Q: The target is an EexN family lipoprotein from Enterobacteriaceae, and the binder is a nanobody.

The target sequence is: MKKNIIIVAFISLIGASGCDDKIYDVSYYKDHKEQAIETIKQCKDGSIKDENCKNAKAAIKELNSEKLFKDTLK

The starting design is: QWQLVESGGGLVQAGGSLRLSCTASGFPVSSVAIGWYRQTAGNEREWVALITVSGGTDYADSVKGRFTISRDNAKNTVYLQMNSLKPEDTAVYYCAALDVDPGPRLHWGQGTPVTVSS

In silico complex, binder last:
């Protein structure tokens, strides 16, 4: 990619919370676990402060509950 | 103490439907992950379906699209709607609830037998 495209793409990746109104629901984050984990990290460091924080955390809690249920046979 | 009582099992022809019920006492069904296992003679219990506290559901691949788990909080009951039944679905079906305090364990019902005839 040319220098200008890389700069724009990098800014877009870093500034997602400021220019991105997209709020993903819990169901989305359950299907995109890696994105949910990254979102939680960004919430922890303060880069993201919107409803995505609650939804990503809820999705990971749900996935962990499902795994624990299936792994617990006693 | 936690108790789970299954009902609704029986004999059904292949292609038929059954609805299993699991009524809980001692805890709200909405407060825990709860679901179904099944067991055929001589085999380990096999996970079938679950519903989480938030109402999220998941299914074993062998039953996806045929079975639906649901919850009625007012009746403190979880259901397993079983459609398009196959002889391979023949098993004893157990309700299970996940208790995490003090550590993870499943509470089990006594089971309800399901026989699917060809």
């Amino acid at each position: 990619m040319k220098k200008n495209i890389i700069i724009v793409a990098f800014i877009s990746l870093i500034g997602a919370s400021g220019c991105d109104d997209k709020i993903y629901d819990v169901s989305y984050y359950k299907d995109h676990k890696e994105q949910a984990i990254e979102t939680i990290k960004q919430c922890k460091d303060g880069s993201i402060k919107d409803e995505n924080c609650k939804n990503a955390k809820a999705a990971i809690k749900e996935l962990n509950s499902e795994k624990l249920f299936k792994d617990t046979l006693k | 103490q936690w108790q789970l009582v299954e009902s609704g099992g029986g004999l059904v022809q292949a292609g038929g439907s059954l609805r299993l019920s699991c009524t809980a006492s001692g805890f709200p069904v909405s407060s825990v992950a709860i679901g179904w296992y099944r067991q055929t003679a001589g085999n380990e219990r096999e996970w079938v379906a679950l519903i989480t506290v938030s109402g999220g559901t998941d299914y074993a691949d062998s039953v996806k699209g045929r079975f639906t788990i649901s919850r009625d909080n007012a009746k403190n009951t979880v259901y397993l709607q079983m459609n398009s039944l196959k002889p391979e679905d023949t098993a004893v079906y157990y309700c299970a609830a996940l208790d995490v305090d003090p550590g993870p364990r499943l509470h089990w019902g006594q089971g309800t037998p399901v026989t699917v005839s060809s």

How does this design sit on the target?

A: It lies against a helix and the loop after it, near the target's C-terminus. Every structure and outcome here comes from a computed model of the interface, and none is confirmed by experiment. Numbering runs sequentially along each chain and follows no antibody scheme.

Target F69 is at the center, surrounded by binder Y37 and W47 from the framework, L50 from CDR2, and A96, L98 and L106 from CDR3. Binder Y37 also hydrogen-bonds to the target backbone at F69 and K70. On the polar side, T52 and S54 of CDR2 hydrogen-bond to target E62, while binder D58 forms a salt bridge with target K70 but sits close to the like charge of target E66.

Q: What does the swap A33F do?

A: The calculation disfavors it, so the starting design remains the current lead. A33, in CDR1, only grazes target S65 and F69. The candidate has no reliable pose, so its contacts are unknown, though a phenyl ring may be too large for the space beside the helix.

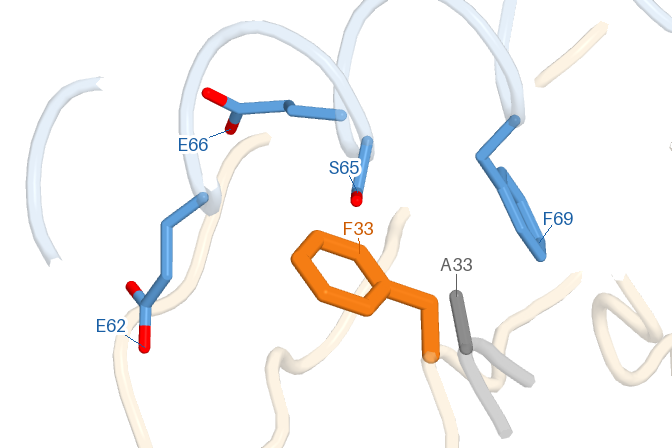
Binder swap A33F near target E62, S65, E66 and F69, with the old side chain gray, the new one orange and target residues blue. The close-ups each come from a single predicted structure, whose polar contacts are dashed; some don't hold up in repeat predictions, and the text doesn't count them.

Q: How about L50Y/T52L?

A: This pair is disfavored too. Binder L50 rests against target E66, F69 and K70, and binder T52 hydrogen-bonds to target E62. Tyrosine adds bulk, and leucine has no hydroxyl to offer the glutamate. Either could hurt, but the swaps come together and the modelled complex is uncertain, so neither can be singled out.

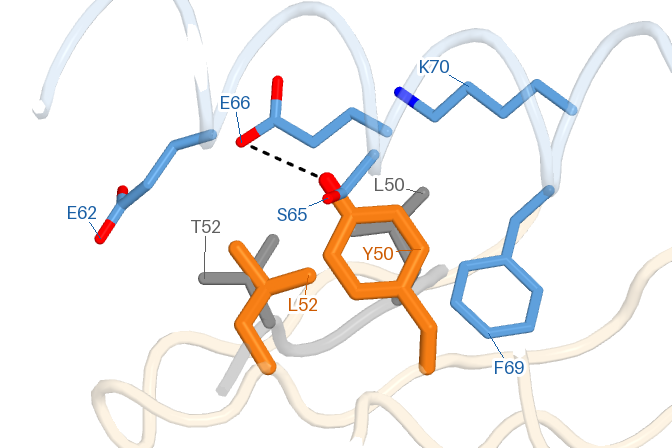
Binder swaps L50Y/T52L near target E62, S65, E66, F69 and K70.

Q: And L98Y, in CDR3?

A: It is strongly disfavored. Binder L98 nestles among target L68, F69 and T72, a largely nonpolar patch that suits leucine. The tyrosine candidate cannot be placed with confidence. A longer, rigid ring with a polar tip plausibly fits that patch poorly.

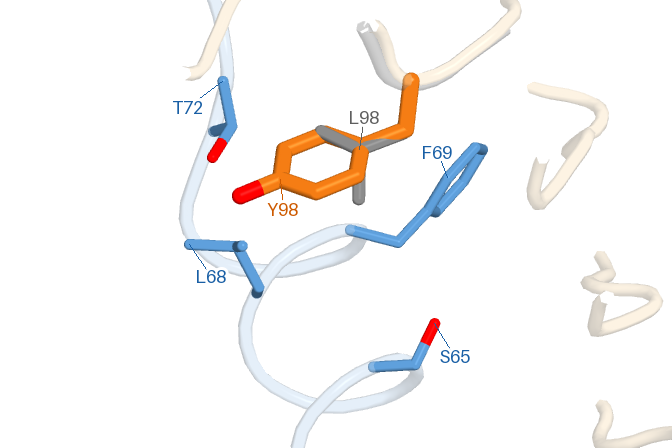
Binder swap L98Y, laid onto the earlier design's pose, with target S65, L68, F69 and T72.

Q: What happens with L50F alone?

A: The calculation disfavors it, and the current lead stays. Phenylalanine is hydrophobic, like the leucine that meets target E66, F69 and K70, yet no dependable pose emerges. This suggests that size and shape matter at binder position 50, beyond being nonpolar.

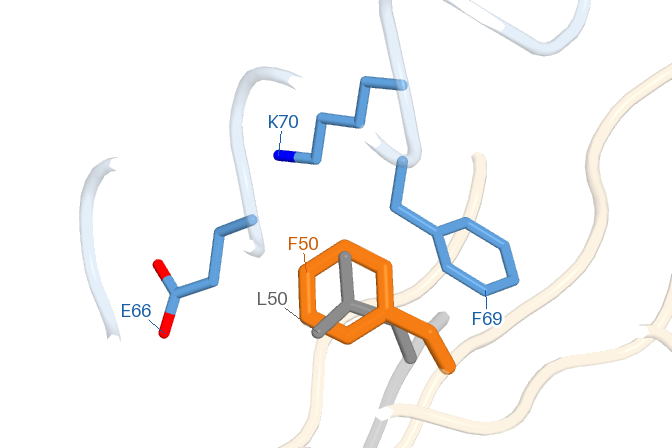
Binder swap L50F near target E66, F69 and K70.

Q: What about V53P, in CDR2?

A: This candidate is strongly favored and becomes the current lead. Binder V53 has no consistent contact with the target, and the proline only brushes target E62. Elsewhere, binder L98 gains contact with target S65 and loses it with F69 and T72. These contacts do not explain so large a gain. Proline restricts the backbone, so it may hold its neighbors T52 and S54 in a shape suited to target E62.

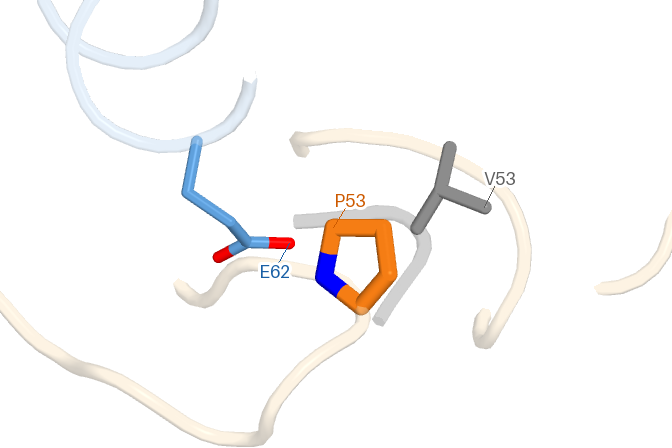
Binder swap V53P beside target E62.

Q: With P53 carried forward, how does L50K fare?

A: It is strongly disfavored, and the prediction settles on no trustworthy arrangement. Lysine could in principle pair with target E66, but the leucine it replaces also touches target F69 and K70. A positive charge beside a phenyl ring and another lysine is probably a poor trade for compact nonpolar packing.

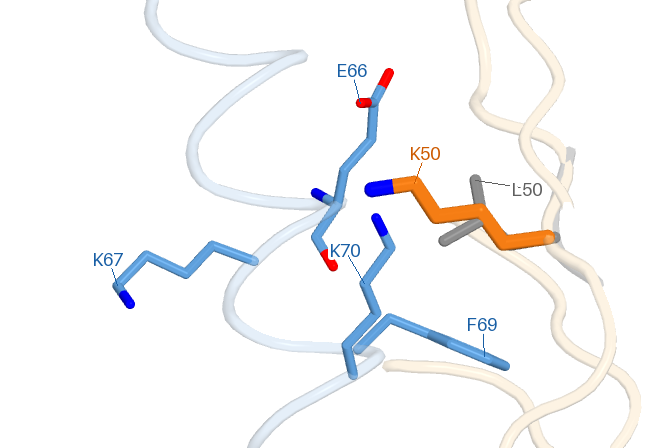
Binder swap L50K, laid onto the earlier design's pose, with target E66, K67, F69 and K70.

Q: What does P104S do?

A: The calculation is about neutral on it, so the swap is not kept. P104, in CDR3, lies against target L68, whereas serine only skims L68 and T72. Binder S54 also loses its packing against target E62. This proline's contact appears to contribute little.

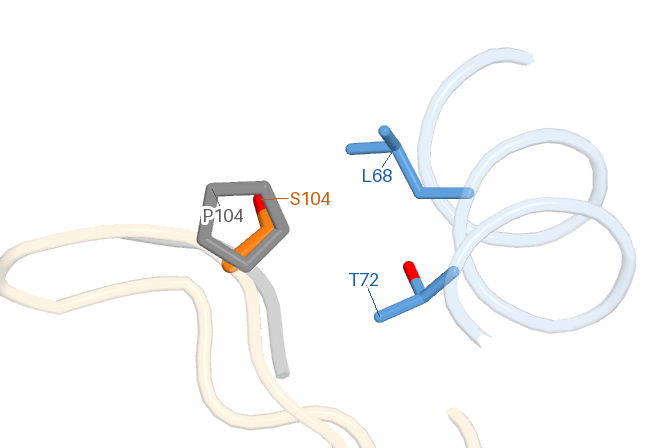
Binder swap P104S near target L68 and T72.

Q: And the pair P53N/R105Q?

A: The calculation strongly disfavors it. Both original residues touch the target only lightly, binder P53 at target E62 and binder R105 at target T72 and K74, and the candidate's pose is too uncertain to read. Losing the proline's backbone restraint is a reasonable guess, but removing the arginine's charge may also matter.

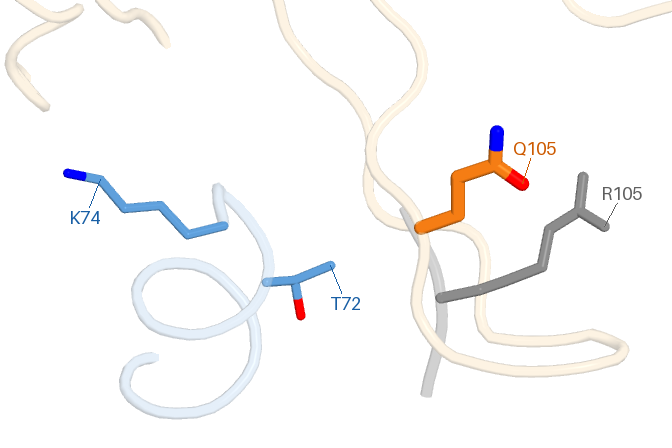
Binder swap R105Q near target T72 and K74.

Q: How does S54N compare with the current lead?

A: It is disfavored. Binder S54 hydrogen-bonds to target E62 through both side chain and backbone, while asparagine touches E62 without those bonds. Binder L98 also shifts from target S65 back to F69 and T72. Although asparagine can donate hydrogen bonds, serine's short hydroxyl seems better placed for this carboxylate.

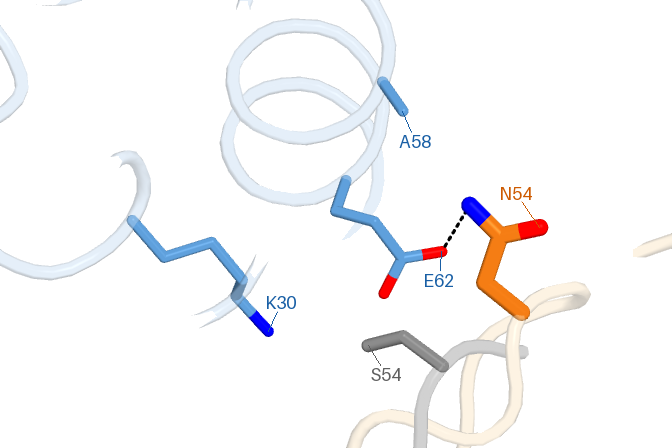
Binder swap S54N near target K30, A58 and E62.

Q: What comes of P53G/L106V?

A: This candidate is strongly disfavored and has no convincing placement on the target. Glycine loosens the CDR2 backbone where proline constrains it, and valine shortens a CDR3 side chain that reaches target F69 and T72. Both are plausible costs, and their shares cannot be separated.

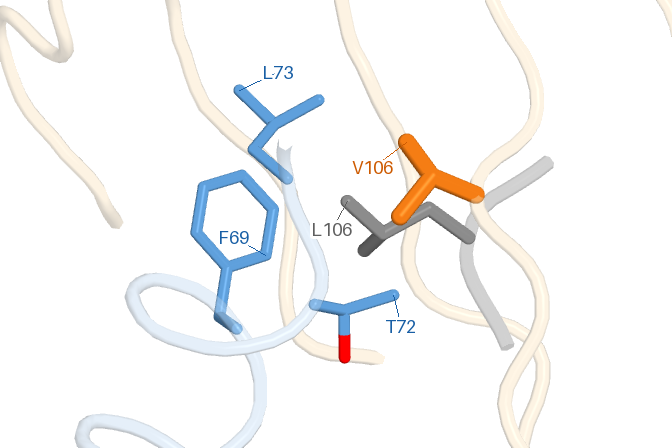
Binder swap L106V near target F69, T72 and L73.

Q: What about D58Q/V100Y?

A: The calculation favors it, and both swaps enter the current lead. Binder Q58 gives up the salt bridge to target K70 but hydrogen-bonds to both E66 and K70. A neutral amide can donate to the acid and accept from the lysine, without aspartate's repulsion from E66. In CDR3, V100 hardly reaches target L68, whereas Y100 lies against it and hydrogen-bonds to target S65.

Nearby, binder T52 gains a hydrogen bond to target K30, and binder S54 moves its packing from target E62 to V26. Binder A33 loses contact with target F69, as does binder W108 with target L73. Both swaps make chemical sense, but neither can take the credit alone.

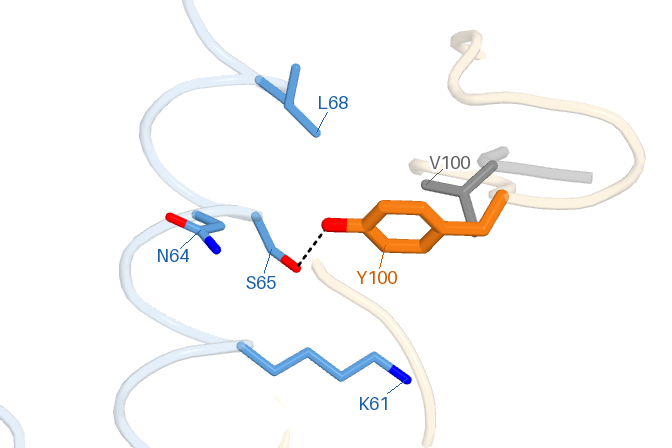
Binder swap V100Y near target K61, N64, S65 and L68.

Q: How does L106F do on that background?

A: It is favored and is carried forward. Binder L106 contacts target F69 and T72, while F106 covers L68 and F69, adjacent hydrophobic residues that probably suit a broad ring. Binder A33 and L98 also regain contact with target F69. The gain comes despite some losses: binder Y37's hydrogen bond to the backbone of target K70, binder L50's contact with that lysine, and binder T52's bond to target K30.

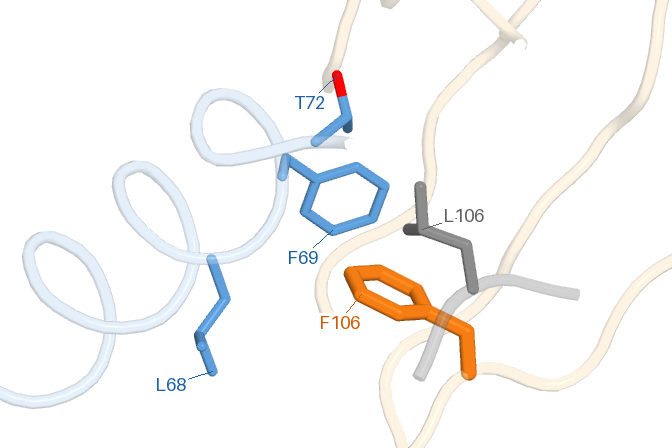
Binder swap L106F near target L68, F69 and T72.

Q: And T52M?

A: The calculation strongly disfavors it. Methionine still lies against target E62 and E66, and even adds S65, but threonine's hydrogen bond to E62 is gone. Extra contact apparently does not make up for taking a polar partner away from the carboxylate.

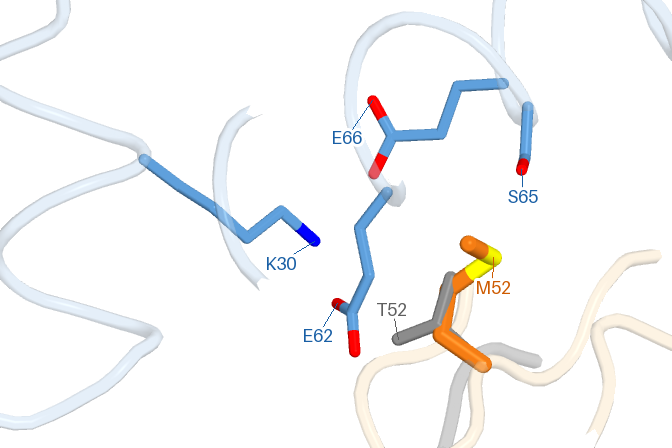
Binder swap T52M near target K30, E62, S65 and E66.

Q: What does S54L give?

A: It is also strongly disfavored. Leucine keeps the contact with target V26 and the backbone hydrogen bond to target E62, but its side chain merely leans on E62 where serine's bonds to it. Binder P53 loses its contact with that glutamate as well. Together with S54N, this points to a need for a small hydroxyl side chain here.

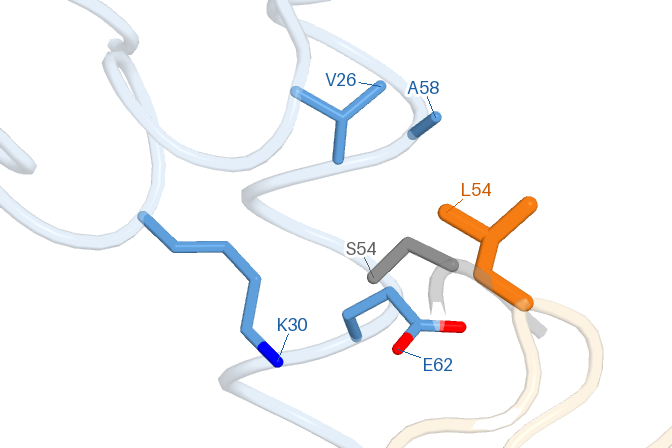
Binder swap S54L near target V26, K30, A58 and E62.

Q: How about L50F/Y100T?

A: The pair is strongly disfavored. Binder F50 keeps leucine's contacts with target E66 and F69 and adds K70, while binder Q58 stops packing against target E66. Binder Y100 spans target K61 and L68 and hydrogen-bonds to S65; threonine touches and bonds to K61 alone. The shorter reach probably costs something, but L50F is already disfavored by itself in the starting design, so the loss cannot be assigned to Y100T alone.

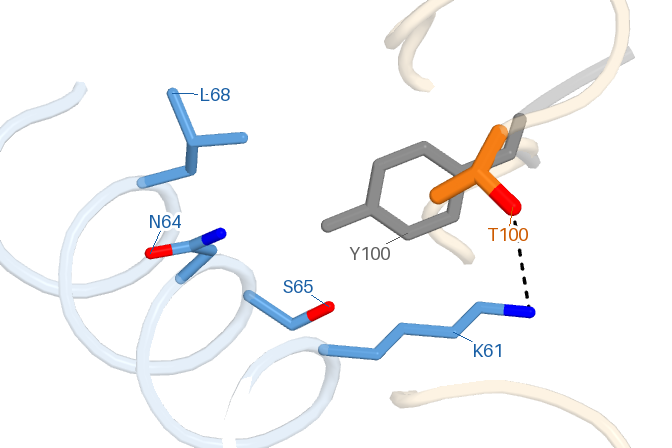
Binder swap Y100T near target K61, N64, S65 and L68.

Q: What happens with G35P/Y100R?

A: The calculation strongly disfavors it and leaves the pose unresolved. G35, in CDR1, sits just within reach of target F69, where proline could crowd the ring or distort the binder's backbone. Arginine replaces the tyrosine that meets target S65 and L68, and could bring a positive charge near target K61. Either or both may be responsible.

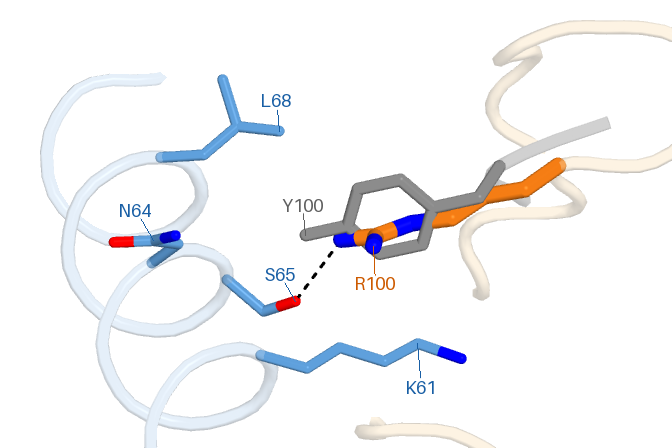
Binder swap Y100R near target K61, N64, S65 and L68.

Q: And P53R?

A: It is strongly disfavored. In the current lead, binder P53 rests against target E62. Arginine might seem a natural partner for that glutamate, but no reliable complex is predicted. The result fits the idea that proline's value lies in shaping the loop.

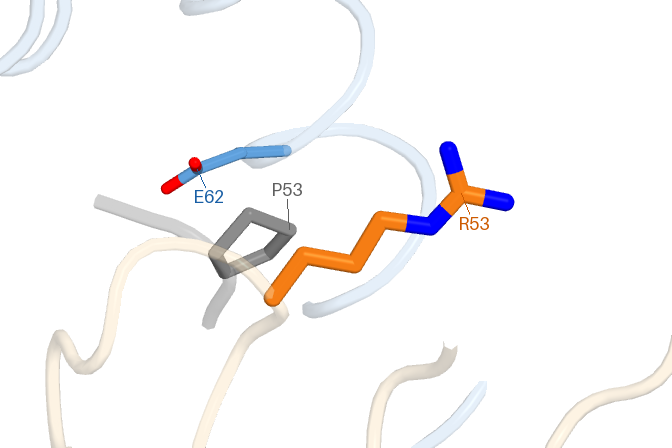
Binder swap P53R beside target E62.

Q: Which design comes out best overall?

A: The one carrying V53P/D58Q/V100Y/L106F. The calculation strongly favors it over the start, and its interface is predicted with confidence.

Its sequence is: QWQLVESGGGLVQAGGSLRLSCTASGFPVSSVAIGWYRQTAGNEREWVALITPSGGTQYADSVKGRFTISRDNAKNTVYLQMNSLKPEDTAVYYCAALDYDPGPRFHWGQGTPVTVSS

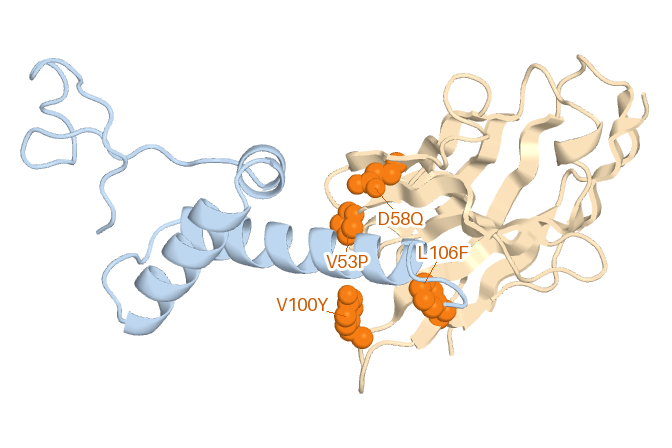
The whole final complex, with the target pale blue, the binder pale orange and the side chains that differ from the start as orange spheres.

Q: What does this target want from a binder?

A: The predictions favor a fitted hydrophobic surface around target L68 and F69. Binder Y37, W47, L50, L98 and F106 supply it, with the small A33 alongside. Aromatic rings help only in some places: phenylalanine is favored at binder position 106 but disfavored at 33 and 50, as is tyrosine at 98. Lysine at 50 is also best avoided.

At target E62, they favor short hydroxyl side chains at binder positions 52 and 54, with proline between them. Larger residues that give up those hydrogen bonds fare worse, as does every candidate that removes the proline. They also favor, as a pair, a neutral amide at binder position 58 bridging target E66 and K70, and a tyrosine at binder position 100 reaching target K61, S65 and L68.